The target is the large ribosomal subunit protein uL29 from Trueperaceae, and the binder is a nanobody directed at a site on its helices.

Target sequence: MKPNEARNLNAEEIKEAVDERREELMDLRFQAAVGQASNPRRIRAAKREIARLLTIATEKEQAQ

Starting nanobody: EVQLVESGGGLVQAGGSLRLSCAASGFTFRALFMDWYRQAPGKQRVVVASIISESSIKYSNSVKGRFTISRDNAKNTVYLQMNSLKPEDTAVYYCAAELYNPRTGRLSDYWGQGTQVTVSS

This is the structural model for those sequences.
Amino acid sequence: MKPNEARNLNAEEIKEAVDERREELMDLRFQAAVGQASNPRRIRAAKREIARLLTIATEKEQAQ
Amino acid sequence: EVQLVESGGGLVQAGGSLRLSCAASGFTFRALFMDWYRQAPGKQRVVVASIISESSIKYSNSVKGRFTISRDNAKNTVYLQMNSLKPEDTAVYYCAAELYNPRTGRLSDYWGQGTQVTVSS
Repeated sequence: MKPNEARNLNAEEIKEAVDERREELMDLRFQAAVGQASNPRRIRAAKREIARLLTIATEKEQAQ
Repeated sequence: EVQLVESGGGLVQAGGSLRLSCAASGFTFRALFMDWYRQAPGKQRVVVASIISESSIKYSNSVKGRFTISRDNAKNTVYLQMNSLKPEDTAVYYCAAELYNPRTGRLSDYWGQGTQVTVSS
């Protein structure tokens, strides 16, 4: 998701996007833990997206 | 400062139970995950249980049905109830948290010191 697209989300949409990425990250970590093929690029991407969404959420709170 | 402190480890007979606790301080609302990992002698540290919410919990296949992760937000504590313990569960158990840092805009991993669990046959 591009930064401008994330900024158009309301607070609830941001929360849902964060939760979706948290679920994906949880699944990817458990795949790695059981010796299945790991996907470190997807893990890094999920972490980056979560950080971006939370930064935008913080900016929206402070702009109020 | 973020701190995670594990307790509740010890020596137990196979088939027995232990309850691990992880008390967290230095944050309250920025944790993305609270996890339990374990590291058996000579092996890599691996995740065994993870909790986002009461309805979003995941276990490794080796502990499913025997271990239960839970969280008490009022006490800022995560628990791991371990039942039907096996010698294969012998490991150092670590509490971990992944936290968002608003100053850097980054996610960071934090670890406790570990608590030894030894299951004898």

Residues are numbered sequentially along each chain, not by an antibody scheme. The target site has two nonpolar patches, one around L25, M26 and F30 and another around I50, A51 and L54, with charged R22, E23, D27, R29 and K47 nearby. All structures and changes in binding described here are predictions, not measurements. Each design is made from and compared with the template, the best sequence so far.

The first design combines F33->L in CDR1 with S50->W in CDR2. Binder F33 lies against target R22, L25, M26 and R29, and binder S50 against target M26 and F30. The design ranks lower. It cannot be placed reliably on the target; tryptophan may be too bulky, but either substitution could be responsible.

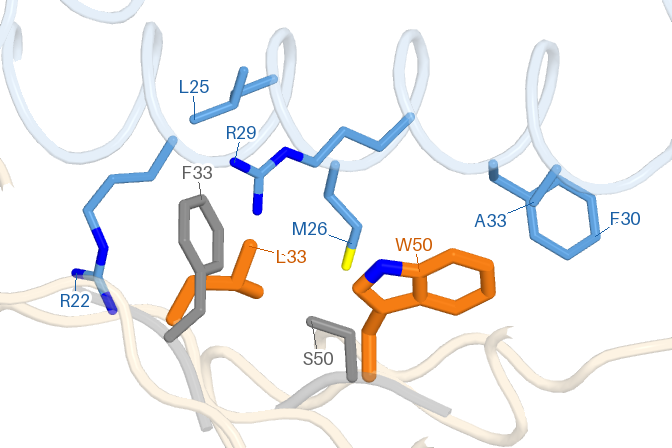
F33->L and S50->W near target R22, L25, M26, R29, F30 and A33, with old side chains gray, new ones orange and target residues blue. Each close-up shows one of several predicted models, with close polar atoms joined by dashes; some don't hold up in repeat predictions, and the text doesn't count them.

Y59->I alters a CDR2 residue that only grazes target F30. The rank is essentially unchanged. Isoleucine makes equally little contact, suggesting a peripheral position.

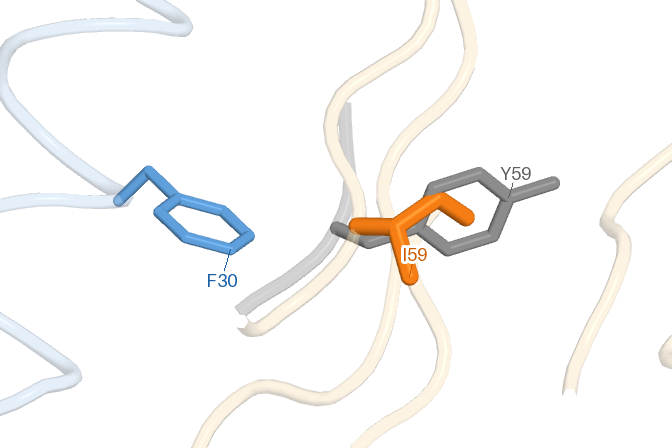
Y59->I beside target F30.

L32->T and Y100->M come together. In CDR1, L32 touches target I50 and has a backbone hydrogen bond to target R22; in CDR3, Y100 covers target A51 and L54 and hydrogen-bonds to T55. This design is inferior by the score. No dependable complex emerges, perhaps because both substitutions reduce coverage of the same nonpolar patch.

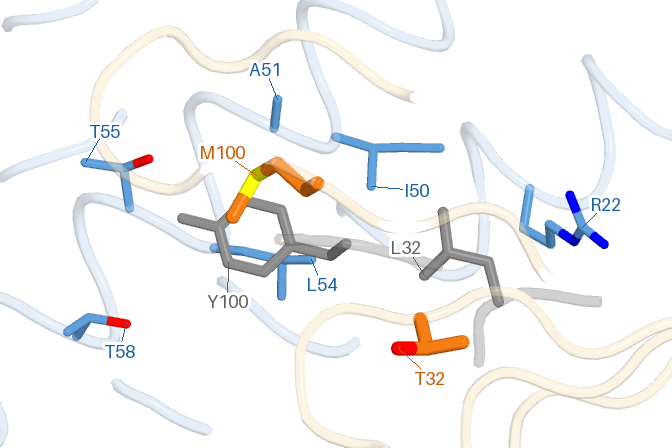
L32->T and Y100->M with target R22, I50, A51, L54 and T55.

L107->Y replaces a CDR3 leucine resting on target K47 and I50. The design ranks about level with the template. Tyrosine hydrogen-bonds to the backbone of target K47 but leaves I50, and binder Y100 loses its bond to the target T55 backbone, so gains and losses may cancel.

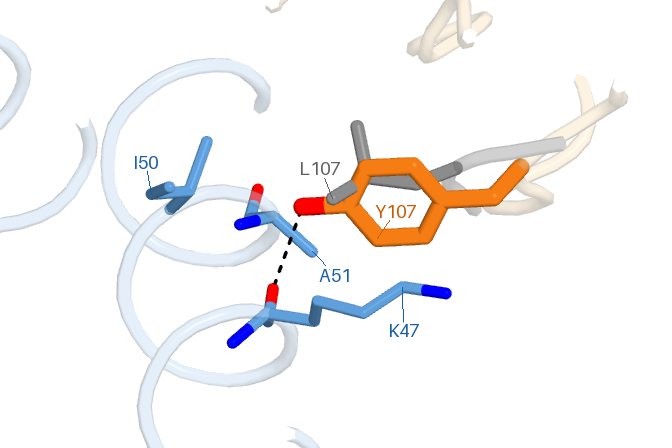
L107->Y with target K47, I50 and A51.

F33->A removes the ring that meets target R22, L25, M26 and R29. The rank hardly moves. Alanine retains only the R22 contact, but a new salt bridge from binder D109 to target R29 may compensate.

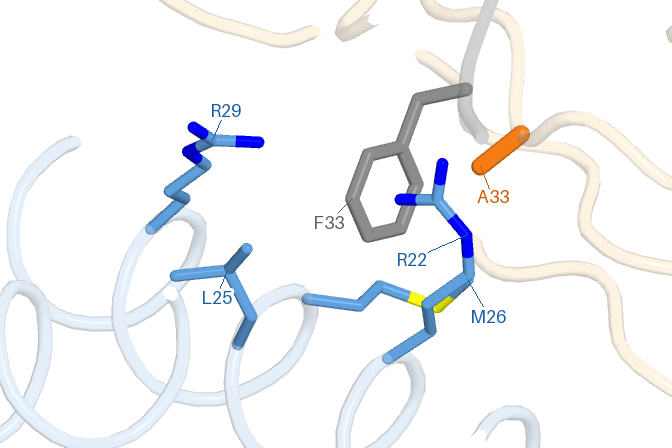
F33->A with target R22, L25, M26 and R29.

S56->R and D109->W change a CDR2 serine hydrogen-bonded to target E23 and a CDR3 aspartate that scarcely reaches target K47. By the score, the design is comparable to the template. Arginine forms salt bridges with target E16, D19 and E23, and tryptophan meets target R29. Exposed salt bridges often barely repay the cost of displacing water, which may apply here.

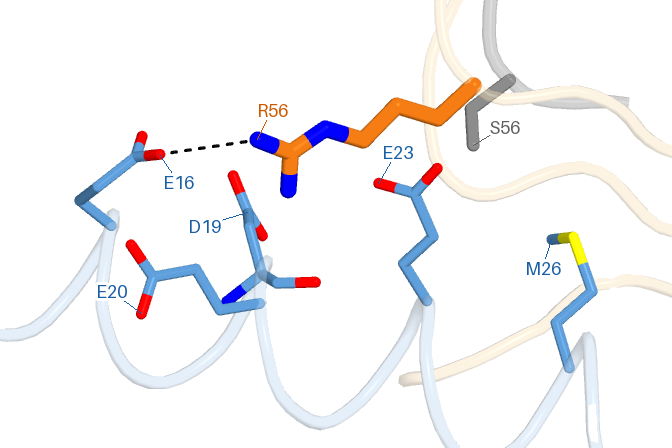
S56->R with target E16, D19, E20 and E23.

F33->L returns, now with S56->N, altering the ring near target M26 and R29 and the hydrogen bond to E23. The design ranks about the same. Leucine only brushes the target, while asparagine preserves the bond. Since leucine is tolerated here, S50->W becomes the likelier cause of the first result.

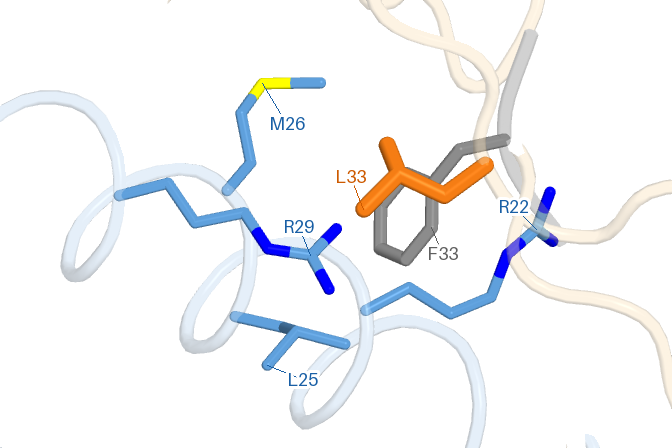
F33->L with target R22, L25, M26 and R29.

S50->I and K58->F affect two CDR2 residues that both contact target M26 and F30; the lysine also forms a salt bridge with target D27. The pair ranks lower and yields no trustworthy structure. Crowding at binder position 50 and loss of the salt bridge are both plausible causes.

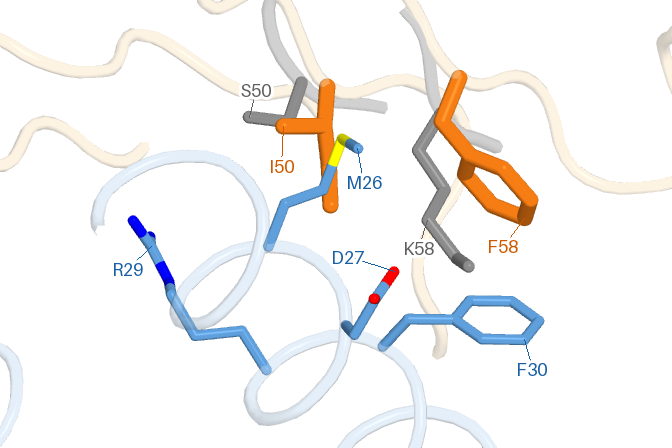
S50->I and K58->F with target M26, D27, R29 and F30.

Y100->F deletes the hydroxyl of the tyrosine bonded to target T55, while D109->R reverses a charge at the fringe of target K47. This design ranks higher and becomes the template. Phenylalanine still covers target A51 and L54, so the T55 bonds appear dispensable. Binder R109 sits near the like charge of target R29, which loses its salt bridge to binder D35. These contacts do not readily explain the gain.

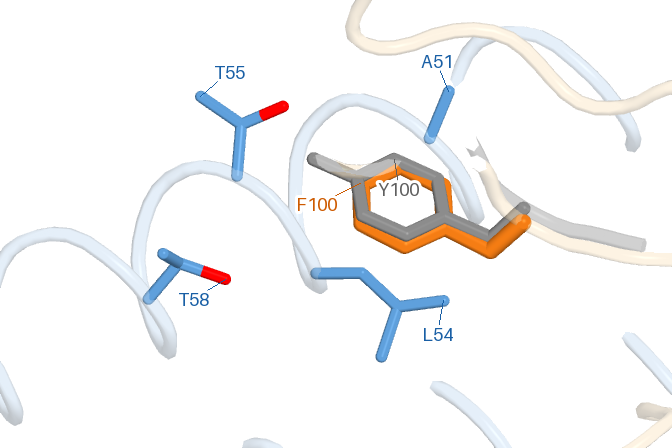
Y100->F with target A51, L54, T55 and T58.

Next come E98->R and R109->F. In CDR3, E98 forms salt bridges with target R29 and K47, and R109 lies near target R29. The result is far inferior by the score, with no reliable placement on the target. An arginine between two positive residues is probably repelled, although its effect is not isolated.

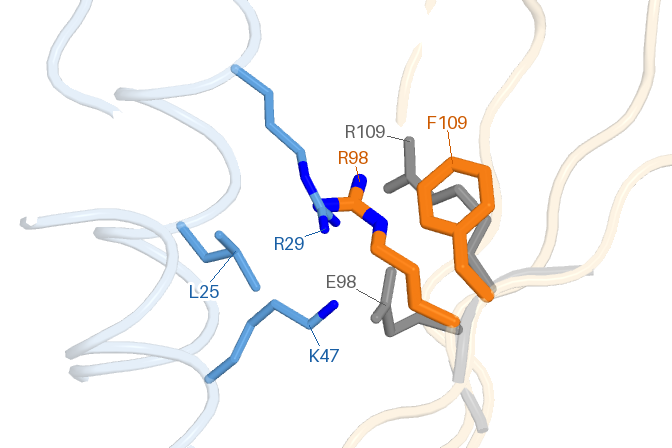
E98->R and R109->F laid onto the template's pose, with target L25, R29 and K47.

A31->I enlarges a CDR1 residue that skims target R22, and K58->R replaces the lysine paired with target D27. Superior by the score, this design is the new template. Arginine pairs with both E23 and D27 of the target while still lying against M26 and F30. Binder I31 gains a backbone hydrogen bond to target R22, and framework Y37 and V47 reach target A33. The broad guanidinium group plausibly suits the two acids, though either substitution may contribute.

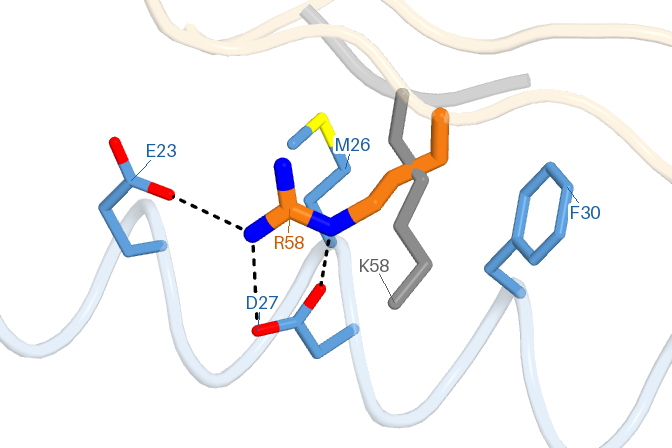
K58->R with target E23, M26, D27 and F30.

L32->T and S56->G shorten the side chains touching target I50 and E23, respectively. The design ranks far lower. Threonine keeps the backbone bond to target R22 but misses I50, and glycine loses the bond to E23. Both designs containing L32->T fall in rank, which suggests, without proving, that the leucine matters.

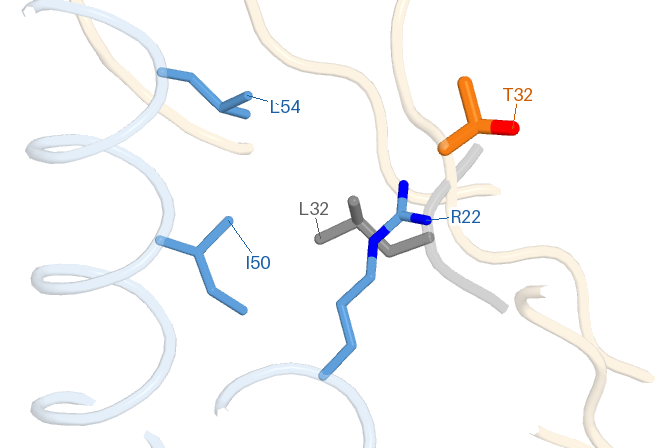
L32->T with target R22, I50 and L54.

R30->P changes a CDR1 arginine lying on target L54, and E98->M a glutamate that now touches target L25 and pairs with R29. The design is inferior by the score. Proline makes no lasting contact, and methionine merely grazes target K47. Binder D35 and Y37 engage target R29 instead, apparently without making up the loss.

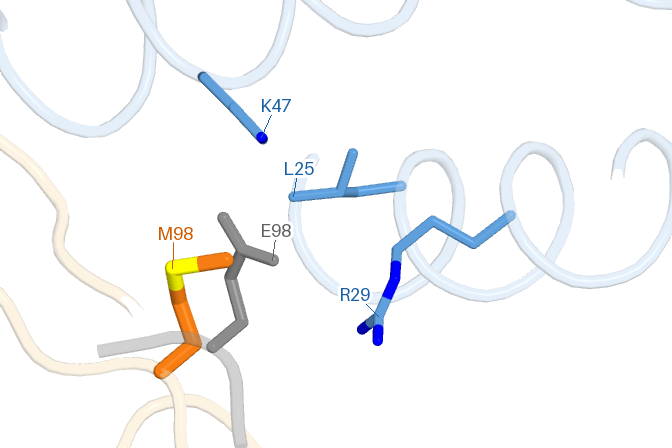
E98->M with target L25, R29 and K47.

S56->R is paired with F100->V, replacing the serine bonded to target E23 and the ring over target A51 and L54. This combination ranks far lower. Arginine forms salt bridges with target D19 and E23, while valine reaches only L54. Because S56->R was tolerated in an earlier pairing, loss of the ring is the likelier cause.

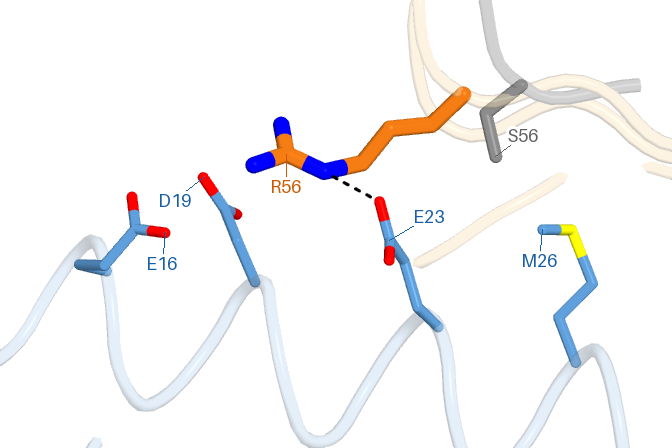
S56->R with target E16, D19, E23 and M26.

R30->N and S56->M revisit the binder's contacts with target L54 and E23. The design ranks lower. Asparagine finds no stable partner, methionine touches target E23 without a hydrogen bond, and binder I31 and L32 lose contacts with target R22 and I50, respectively. The same two losses accompany R30->P, so binder R30 may help position CDR1.

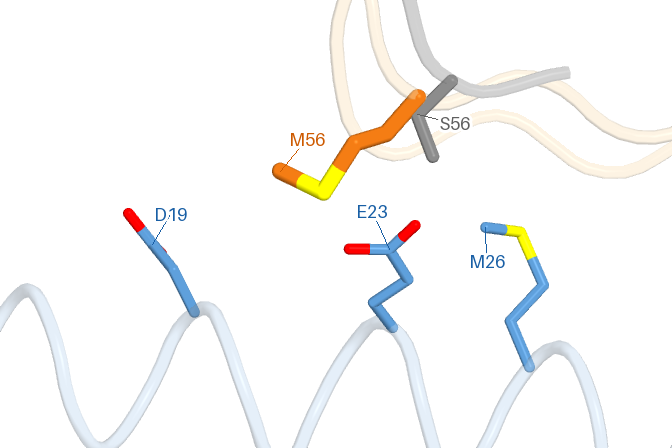
S56->M with target D19, E23 and M26.

R58->K and E98->D preserve charge while shortening the arginine paired with target E23 and D27 and the glutamate touching target L25 and R29. By the score, the design is inferior. The salt bridges to target D27 and R29 survive, but the E23 and L25 contacts do not. Reach seems to matter as well as charge.

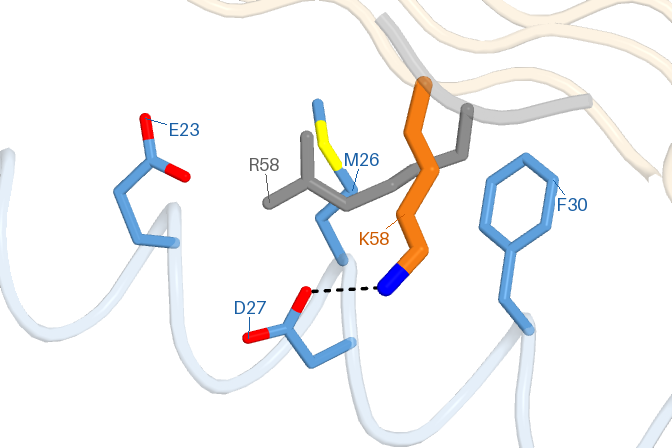
R58->K with target E23, M26, D27 and F30.

L32->W enlarges the leucine that sits against target I50. This single substitution ranks lower. Tryptophan keeps the backbone bond to target R22 but loses I50, and binder I31, F33 and Y37 each lose a contact. The large ring probably fits poorly and shifts the loop.

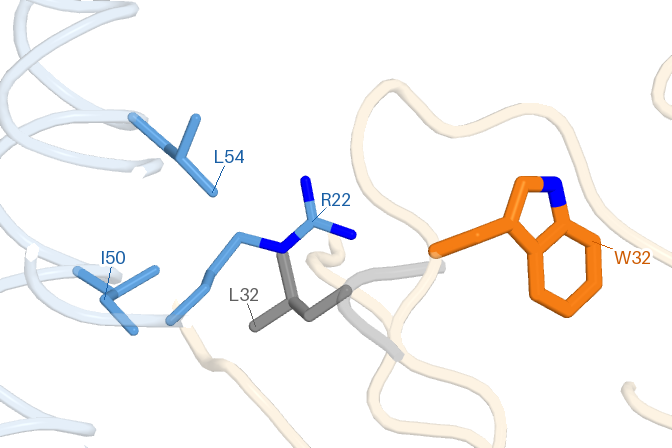
L32->W with target R22, I50 and L54.

L107->V trims a side chain in contact with target K47, I50 and A51. The design ranks higher and becomes the template. Valine keeps all three contacts, and binder E98 now lies against target R29 as well as pairing with it. The smaller residue may let CDR3 settle more closely.

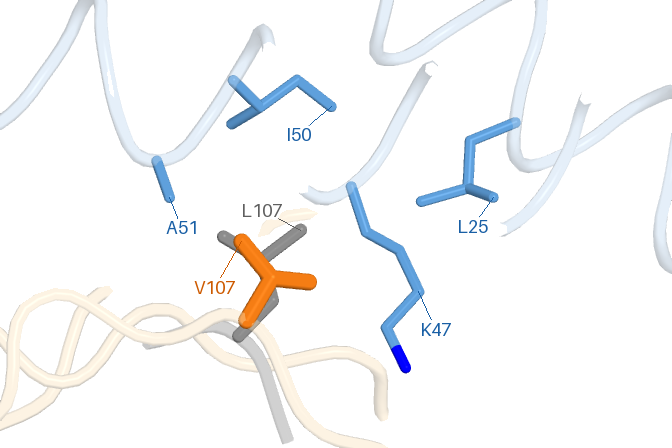
L107->V with target L25, K47, I50 and A51.

The best design overall carries A31->I, K58->R, Y100->F, L107->V and D109->R. It ranks far higher than the starting nanobody, and its interface is predicted with moderate confidence.

Final sequence: EVQLVESGGGLVQAGGSLRLSCAASGFTFRILFMDWYRQAPGKQRVVVASIISESSIRYSNSVKGRFTISRDNAKNTVYLQMNSLKPEDTAVYYCAAELFNPRTGRVSRYWGQGTQVTVSS

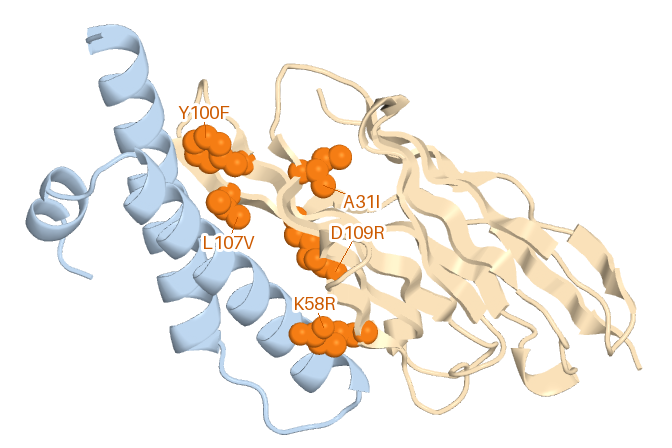
The final complex, with the target pale blue, the binder pale orange and side chains that differ from the start as orange spheres.

Against this target, the predictions favor nonpolar side chains of well-matched size over the target's I50, A51 and L54 patch: leucine at binder position 32, an aromatic ring at 100 and a compact valine at 107. Over target M26 and F30, they favor keeping binder S50 small, with binder V47 and I52 alongside. They also favor long, complementary charges, with binder R58 spanning target E23 and D27 and binder E98 meeting target R29. Binder R30 appears worth retaining, whereas I31 and R109 are supported only as members of pairs, and positions 33, 56 and 59 tolerate some variation.

The predictions disfavor tryptophan at binder position 32. On the less direct evidence of paired substitutions, they also disfavor threonine there, bulk at 50, loss of the ring at 100, and shortening the side chain or giving up the complementary charge at 58 or 98.